Interviewer: This site on a DnaJ domain protein from Ehrlichia japonica mixes greasy helical surfaces with charged side chains. How does a minibinder cover the former while satisfying the latter?

The target: MSEIMASTLNKVMNEVNTYNHSKSTSSSLSKEEALEILGLEKNATQEQINAAYHKLMKSIHPDKGGSPYLAQKLNAARDTLLD

The starting design: SKKIDKLIDKILKAIKKAKKLIKEMKNSPKPDEEKIRIIQNIIVYVIIAMAQIFVIVEDEPVDKKEEKELEEFFEKVAKILLKFVKALKKEENN

Structure prediction before any mutation:
Amino acid sequence: MSEIMASTLNKVMNEVNTYNHSKSTSSSLSKEEALEILGLEKNATQEQINAAYHKLMKSIHPDKGGSPYLAQKLNAARDTLLD
Amino acid sequence: SKKIDKLIDKILKAIKKAKKLIKEMKNSPKPDEEKIRIIQNIIVYVIIAMAQIFVIVEDEPVDKKEEKELEEFFEKVAKILLKFVKALKKEENN
């Protein structure tokens, strides 16, 4: 597993999280935006949505040096698609 | 991998769009809230696309040559994104 890729991703996530923390507001997502965030096609099933969400959350969750801001974006994307 | 190539293309296109918008804001006498919001969304989109690549590599490891190329790509993109954040901070302080 590439630790350089993980470290680089964490560095940029932390910088963006710091920048967006002071500007954090809830915003509605379109279904198209939510699909792009989760890397899914328009016909994604609920199982595919949950699987994509969990895989991405595993990588960006604050417990693994991720970003609460980006975790909130993933939560919003899943909620939008599962409505 | 075709999924990784598609994501790289999306990242490069998004970066090109953000660079264009930053240049346009530089030529404007006052802050453009719409362009700022679009650039903010691009930064998030690129980071999530990078995370999608990382997940793919975790599930299906690539050879050492492709891994090194992806590491260099991540580092280059990260530097560009940090420059975008700096540009946004400067615009918001005006």

Designer: Mainly through its second and third helices. Every structure and outcome here is computed, with no affinity measurements behind it. Each variant is compared with the working design, the best so far.

Interviewer: What comes of isoleucine in place of Gln40, asparagine in place of Phe54 and threonine in place of Glu67?

Designer: Predicted affinity holds steady. Hydrogen bonds to the target's Tyr19 and Ser2 disappear, and position 54 covers less surface. New contacts elsewhere, including a salt bridge to target Glu36, may compensate.

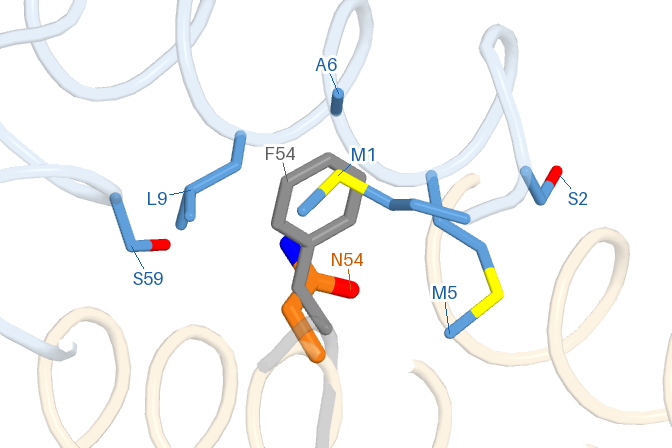
Asparagine in place of Phe54 near target Met5, with the old side chain gray, the new orange and target residues blue. The close-ups each come from a single predicted structure, whose polar contacts are dashed; the text goes by what most predictions agree on, which may be fewer bonds.

Interviewer: And tyrosine in place of Phe54, threonine in place of Phe74 and tryptophan in place of Leu82?

Designer: Predicted binding is weaker. Trp82 reaches target Lys11, but Tyr54 leaves target Met1 and Ala6, and the small Thr74 leaves target Thr8. Hydrogen bonds to target Ser2 also vanish, suggesting a loosened hold on that end.

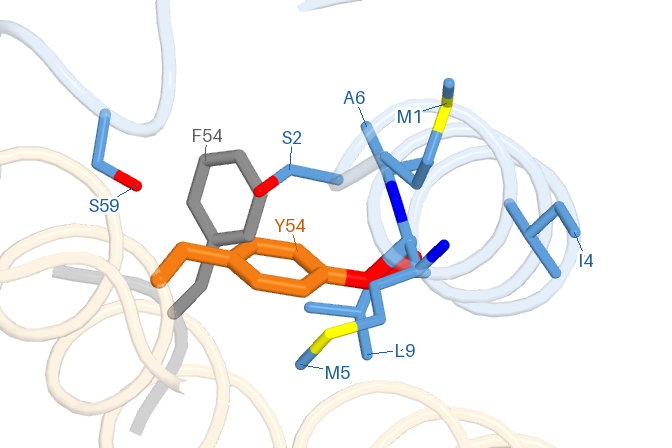
Tyrosine in place of Phe54, near target Met1, Met5 and Ala6.

Interviewer: Leucine in place of Tyr45, isoleucine in place of Glu71 and methionine in place of Leu88?

Designer: The score is much the same. Leu45 shifts from the target's Glu36 to its Ile37, and Met88 still meets its Tyr19. Ile71 cannot hydrogen-bond to target Ser2 but keeps the neighboring nonpolar contacts.

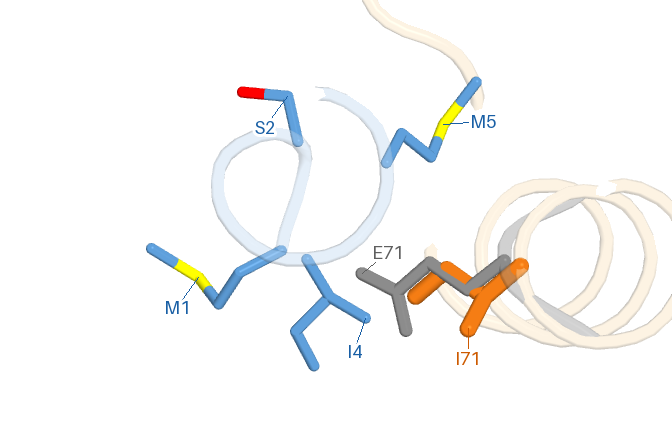
Isoleucine in place of Glu71, near target Ser2, Ile4 and Met5.

Interviewer: What about isoleucine in place of both Val55 and Leu70, with tyrosine in place of Leu81?

Designer: Predicted affinity stays level. Both conservative mutations keep their partners, while Tyr81 settles against target Val12 and Val16 without evident benefit. The starting design still stands.

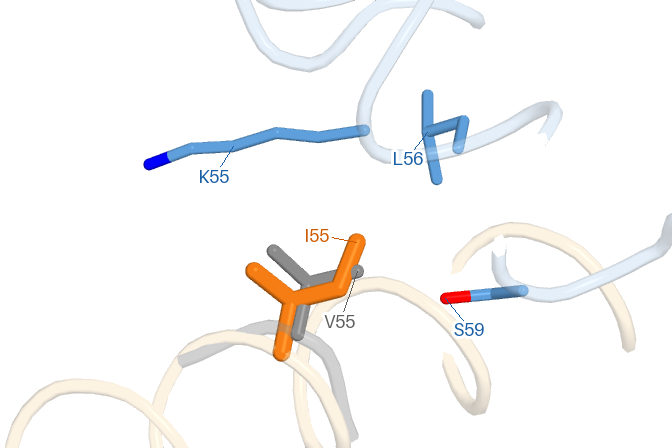
Isoleucine in place of Val55, beside target Lys55 and Leu56.

Interviewer: Alanine in place of Val44, alone?

Designer: Predicted affinity increases, making this the working design. Valine lies against the target's Tyr69 and Leu70, alanine against its Tyr69 and Lys73. The binder's Lys10 and Tyr45 also gain polar bonds to target Glu36. Removing a branched side chain may let the helix seat better.

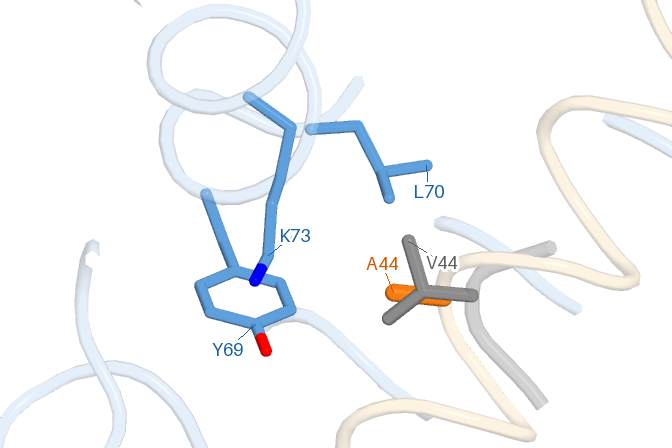
Alanine in place of Val44, facing target Tyr69, Leu70 and Lys73.

Interviewer: Phenylalanine in place of Met50, valine in place of Leu70 and threonine in place of Val85?

Designer: The combination is computed to be unfavorable. Phe50 engages target Leu9, while Val70 and Thr85 keep their partners, target Met5 and Tyr19. The contacts don't explain the decline.

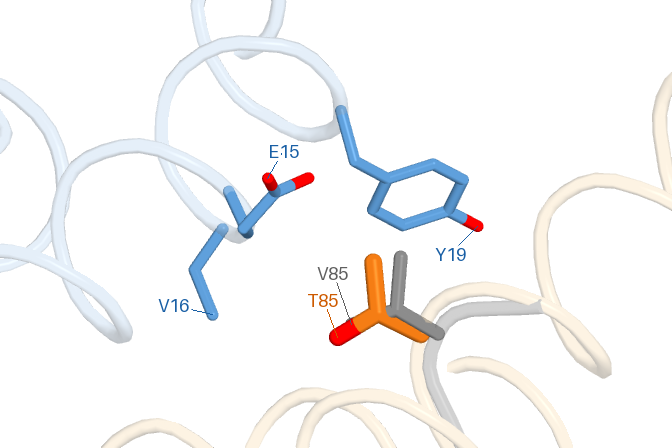
Threonine in place of Val85, beside target Tyr19.

Interviewer: Glutamine in place of Asn41, tyrosine in place of Ile47 and valine in place of Glu67?

Designer: This variant is inferior by the score. Gln41 remains peripheral, and Val67 forfeits the hydrogen bond to target Ser2. Tyr47 leaves target Val16, reaches Ile60 and bonds to the backbone of Leu9, but its bulky, polar ring may suit this greasy patch poorly.

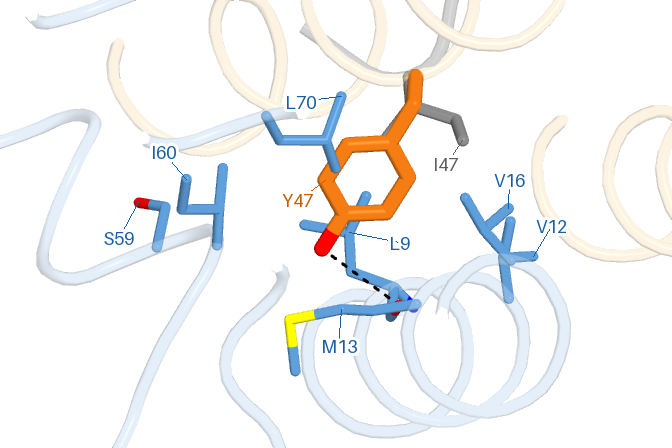
Tyrosine in place of Ile47, among target Leu9, Val12, Met13 and Ile60.

Interviewer: Arginine in place of Lys10, glutamine in place of Glu75 and tyrosine in place of Lys89?

Designer: Predicted binding is no different. Arg10 keeps the charge yet loses the salt bridge to target Glu36. Gln75 moves onto target Ile4, and Tyr89 retains target Tyr19.

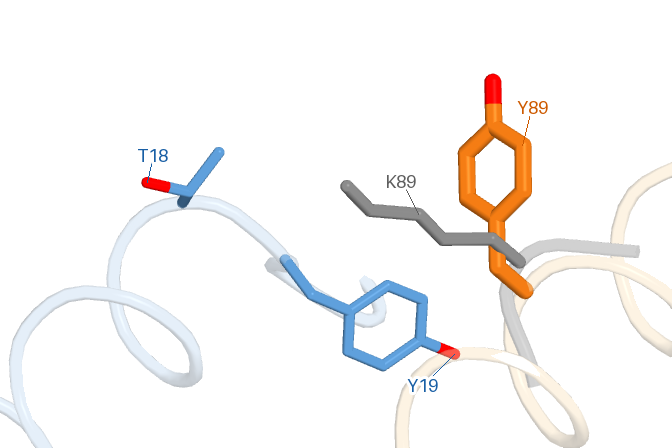
Tyrosine in place of Lys89, near target Thr18 and Tyr19.

Interviewer: Now tyrosine in place of Phe54, with aspartate in place of Glu71 and asparagine in place of Leu82?

Designer: The computed effect is neutral. Tyr54 preserves contact with target Met5 and Ala6 this time. Asp71 gives up target Met5 but hydrogen-bonds to Ser2, and Asn82 bonds to target Glu15, so these edge positions seem to tolerate polar groups.

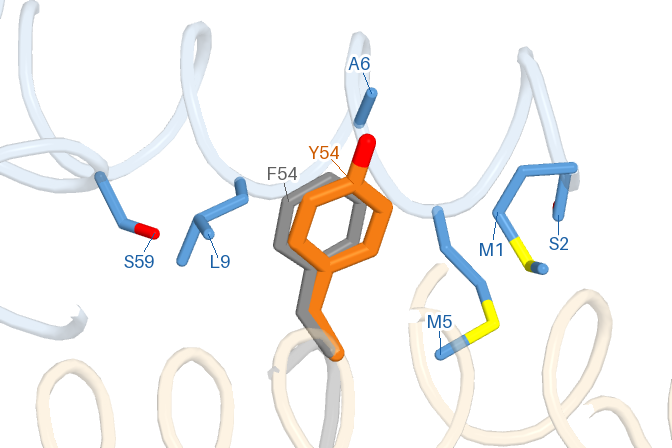
Tyrosine in place of Phe54, beside target Met5 and Ala6.

Interviewer: Glutamate in place of Ser28, phenylalanine in place of Ile48 and methionine in place of Leu88?

Designer: Predicted binding is stronger, and all three carry forward. Phe48 keeps isoleucine's partners, the target's Ile37, Leu70 and Lys73, and adds its Ile60 and Leu74, plausibly filling a hydrophobic hollow. Met88 lies closer against target Tyr19, while Glu28 sits in a loop without lasting contact. No variant separates their contributions.

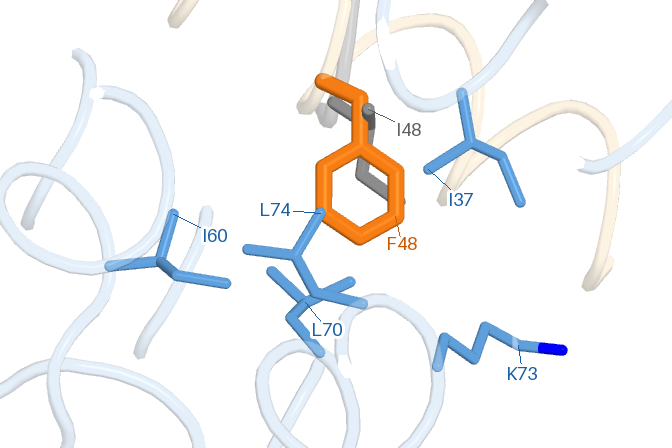
Phenylalanine in place of Ile48, among target Ile37, Ile60, Leu70, Lys73 and Leu74.

Interviewer: Serine in place of Ala44?

Designer: Predicted affinity is essentially unchanged. Serine rests against target Lys73 as alanine does, suggesting that smallness matters more here than polarity. Alanine stays.

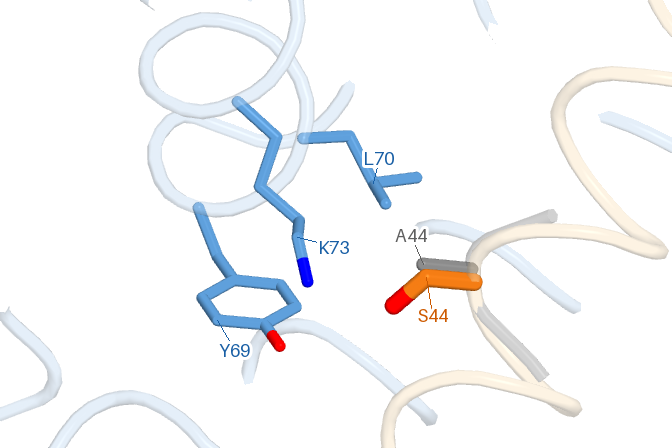
Serine in place of Ala44, near target Tyr69 and Lys73.

Interviewer: Arginine in place of Gln52, with isoleucine in place of both Phe54 and Val55?

Designer: By the score, it is a tie. Arg52 loses the hydrogen bond to the backbone of target Ile37. Ile54 trades target Ala6 for Leu9, and Ile55 stays against target Lys55. Elsewhere, bonds to target Glu36 give way to one with Glu33.

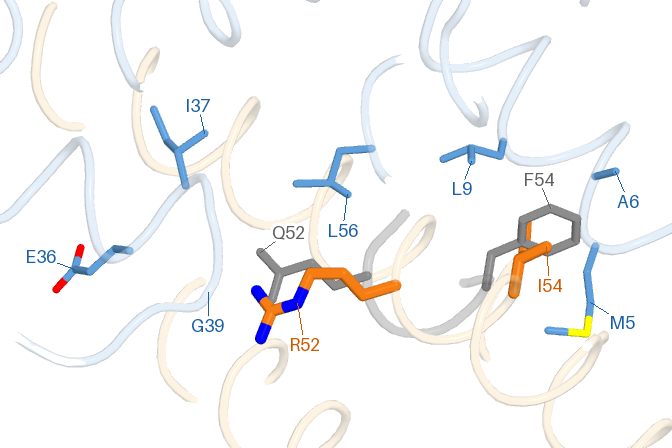
Isoleucine in place of Phe54 and arginine in place of Gln52, near target Met5, Leu9, Ile37 and Leu56.

Interviewer: Tyrosine in place of Asp59, valine in place of Leu70 and glutamate in place of Met88?

Designer: Predicted affinity decreases. Tyr59 touches target Lys55 but cannot form aspartate's salt bridge, and Glu88 puts a charge against target Tyr19. Val70 keeps target Met5, though both variants carrying it fare poorly. Any of these could be responsible.

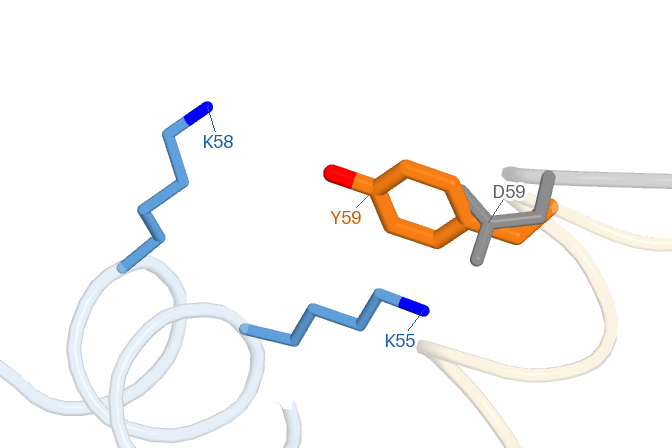
Tyrosine in place of Asp59, near target Lys55 and Lys58.

Interviewer: Just aspartate in place of Glu67?

Designer: That is computed to be unfavorable. One methylene shorter, aspartate touches target Met1 and misses the backbone of Ser2; the binder's Glu71 loses that serine too. Reach seems to matter, although threonine here earlier lost the same backbone bond without net cost, perhaps offset by its companion mutations.

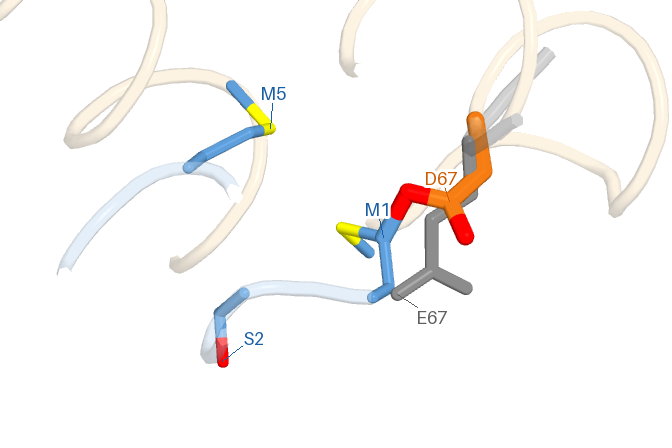
Aspartate in place of Glu67, near target Met1 and Ser2.

Interviewer: Asparagine in place of Gln40, lysine in place of Asn41 and phenylalanine in place of Leu82?

Designer: Predicted affinity increases greatly, and this becomes the working design. Asn40 still touches the target's Tyr19 but moves its hydrogen bond to Asn20. Lys41 exchanges a hydrogen bond with target Lys73 for a salt bridge with Glu33. Phe82 extends beyond target Glu15 onto Lys11 and Val12. Charge pairing and broader coverage probably outweigh a few lost contacts, but the credit cannot be divided.

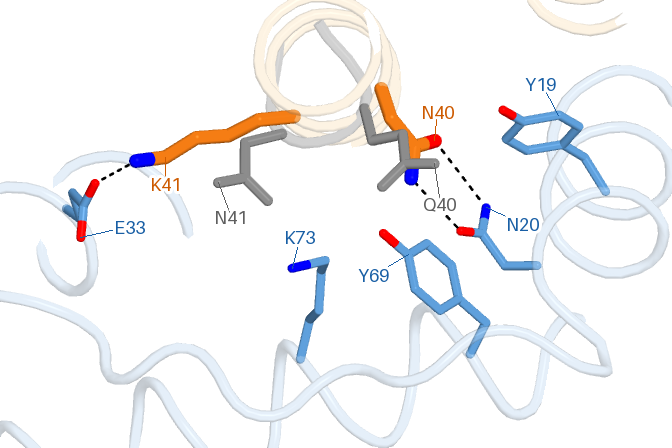
Asparagine in place of Gln40 and lysine in place of Asn41, near target Tyr19, Asn20, Glu33 and Lys73.

Interviewer: Leucine in place of Ala49?

Designer: Predicted binding hardly moves. Alanine has no regular partner and leucine only grazes target Glu36, so the added bulk probably buries little.

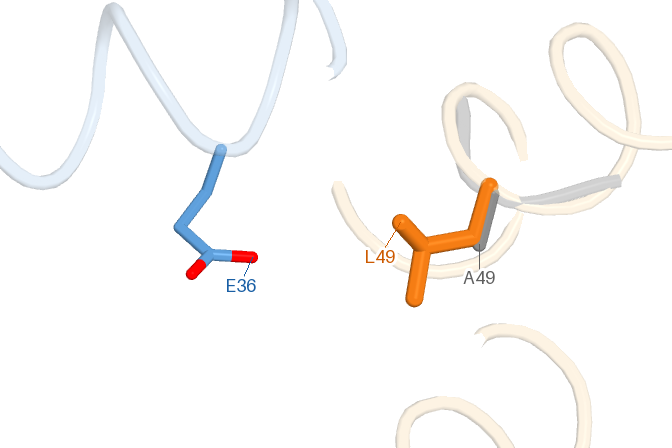
Leucine in place of Ala49, near target Glu36.

Interviewer: Glutamate in place of both Lys30 and Arg37, with isoleucine in place of Val55?

Designer: The result is inferior by the score. Ile55, tolerated earlier, adds contact with target Leu56 while the binder's Gln52 loses it. Neither glutamate holds onto the target, but the binder's Lys10 loses its salt bridge to target Glu36. Added negative charge may suit this acidic region poorly.

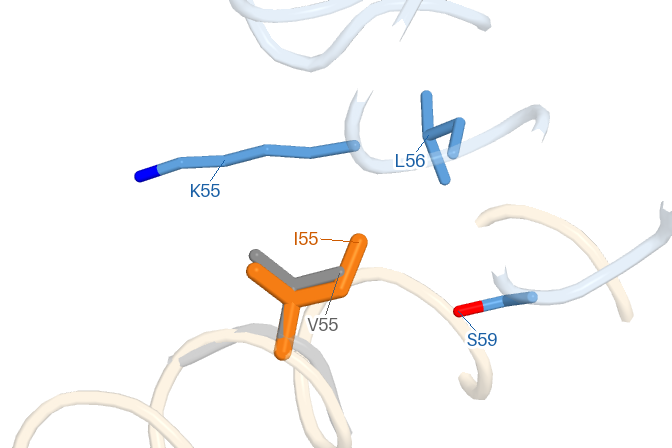
Isoleucine in place of Val55, near target Lys55, Leu56 and Ser59.

Interviewer: Which design comes out best overall?

Designer: The one carrying Glu28, Asn40, Lys41, Ala44, Phe48, Phe82 and Met88. Its predicted binding is far stronger than the starting design's, with a confidently modelled interface.

Its sequence: SKKIDKLIDKILKAIKKAKKLIKEMKNEPKPDEEKIRIINKIIAYVIFAMAQIFVIVEDEPVDKKEEKELEEFFEKVAKILFKFVKAMKKEENN

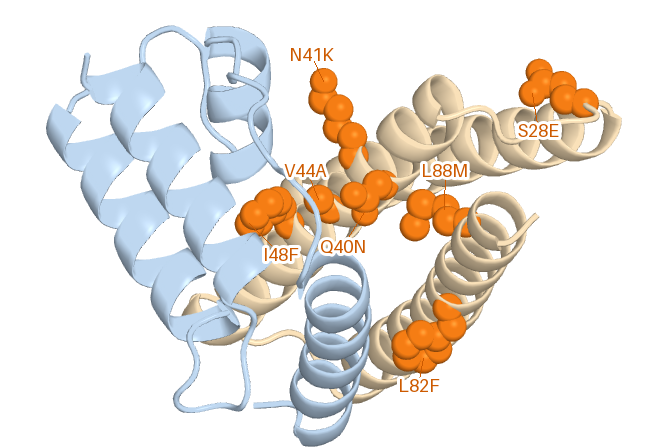
The final complex, with the target pale blue, the binder pale orange and side chains that differ from the start as orange spheres.

Interviewer: So what does this target want from a binder?

Designer: The predictions favor a hydrophobic center with a small residue at binder position 44. Phe48 fills the space by target Ile37, Leu70 and Leu74, while Ile47 and Phe82 cover the helix around target Val12. Phe54, Leu70 and Phe74 surround target Met5, and Val85 and Met88 meet target Tyr19.

Around that center, they favor matched polar groups: Lys10 and Lys41 for the target's Glu36 and Glu33, Asp59 for its Lys55, Asn40 for its Asn20, and Glu67 for its Ser2 backbone.

The clearest things to avoid are valine at 44 and aspartate at 67, each examined alone. Tyrosine at 47, shrinking 70 or 74, losing the acid at 59 and adding acids at 30, 37 or 88 are also suspect, though only from combined mutations.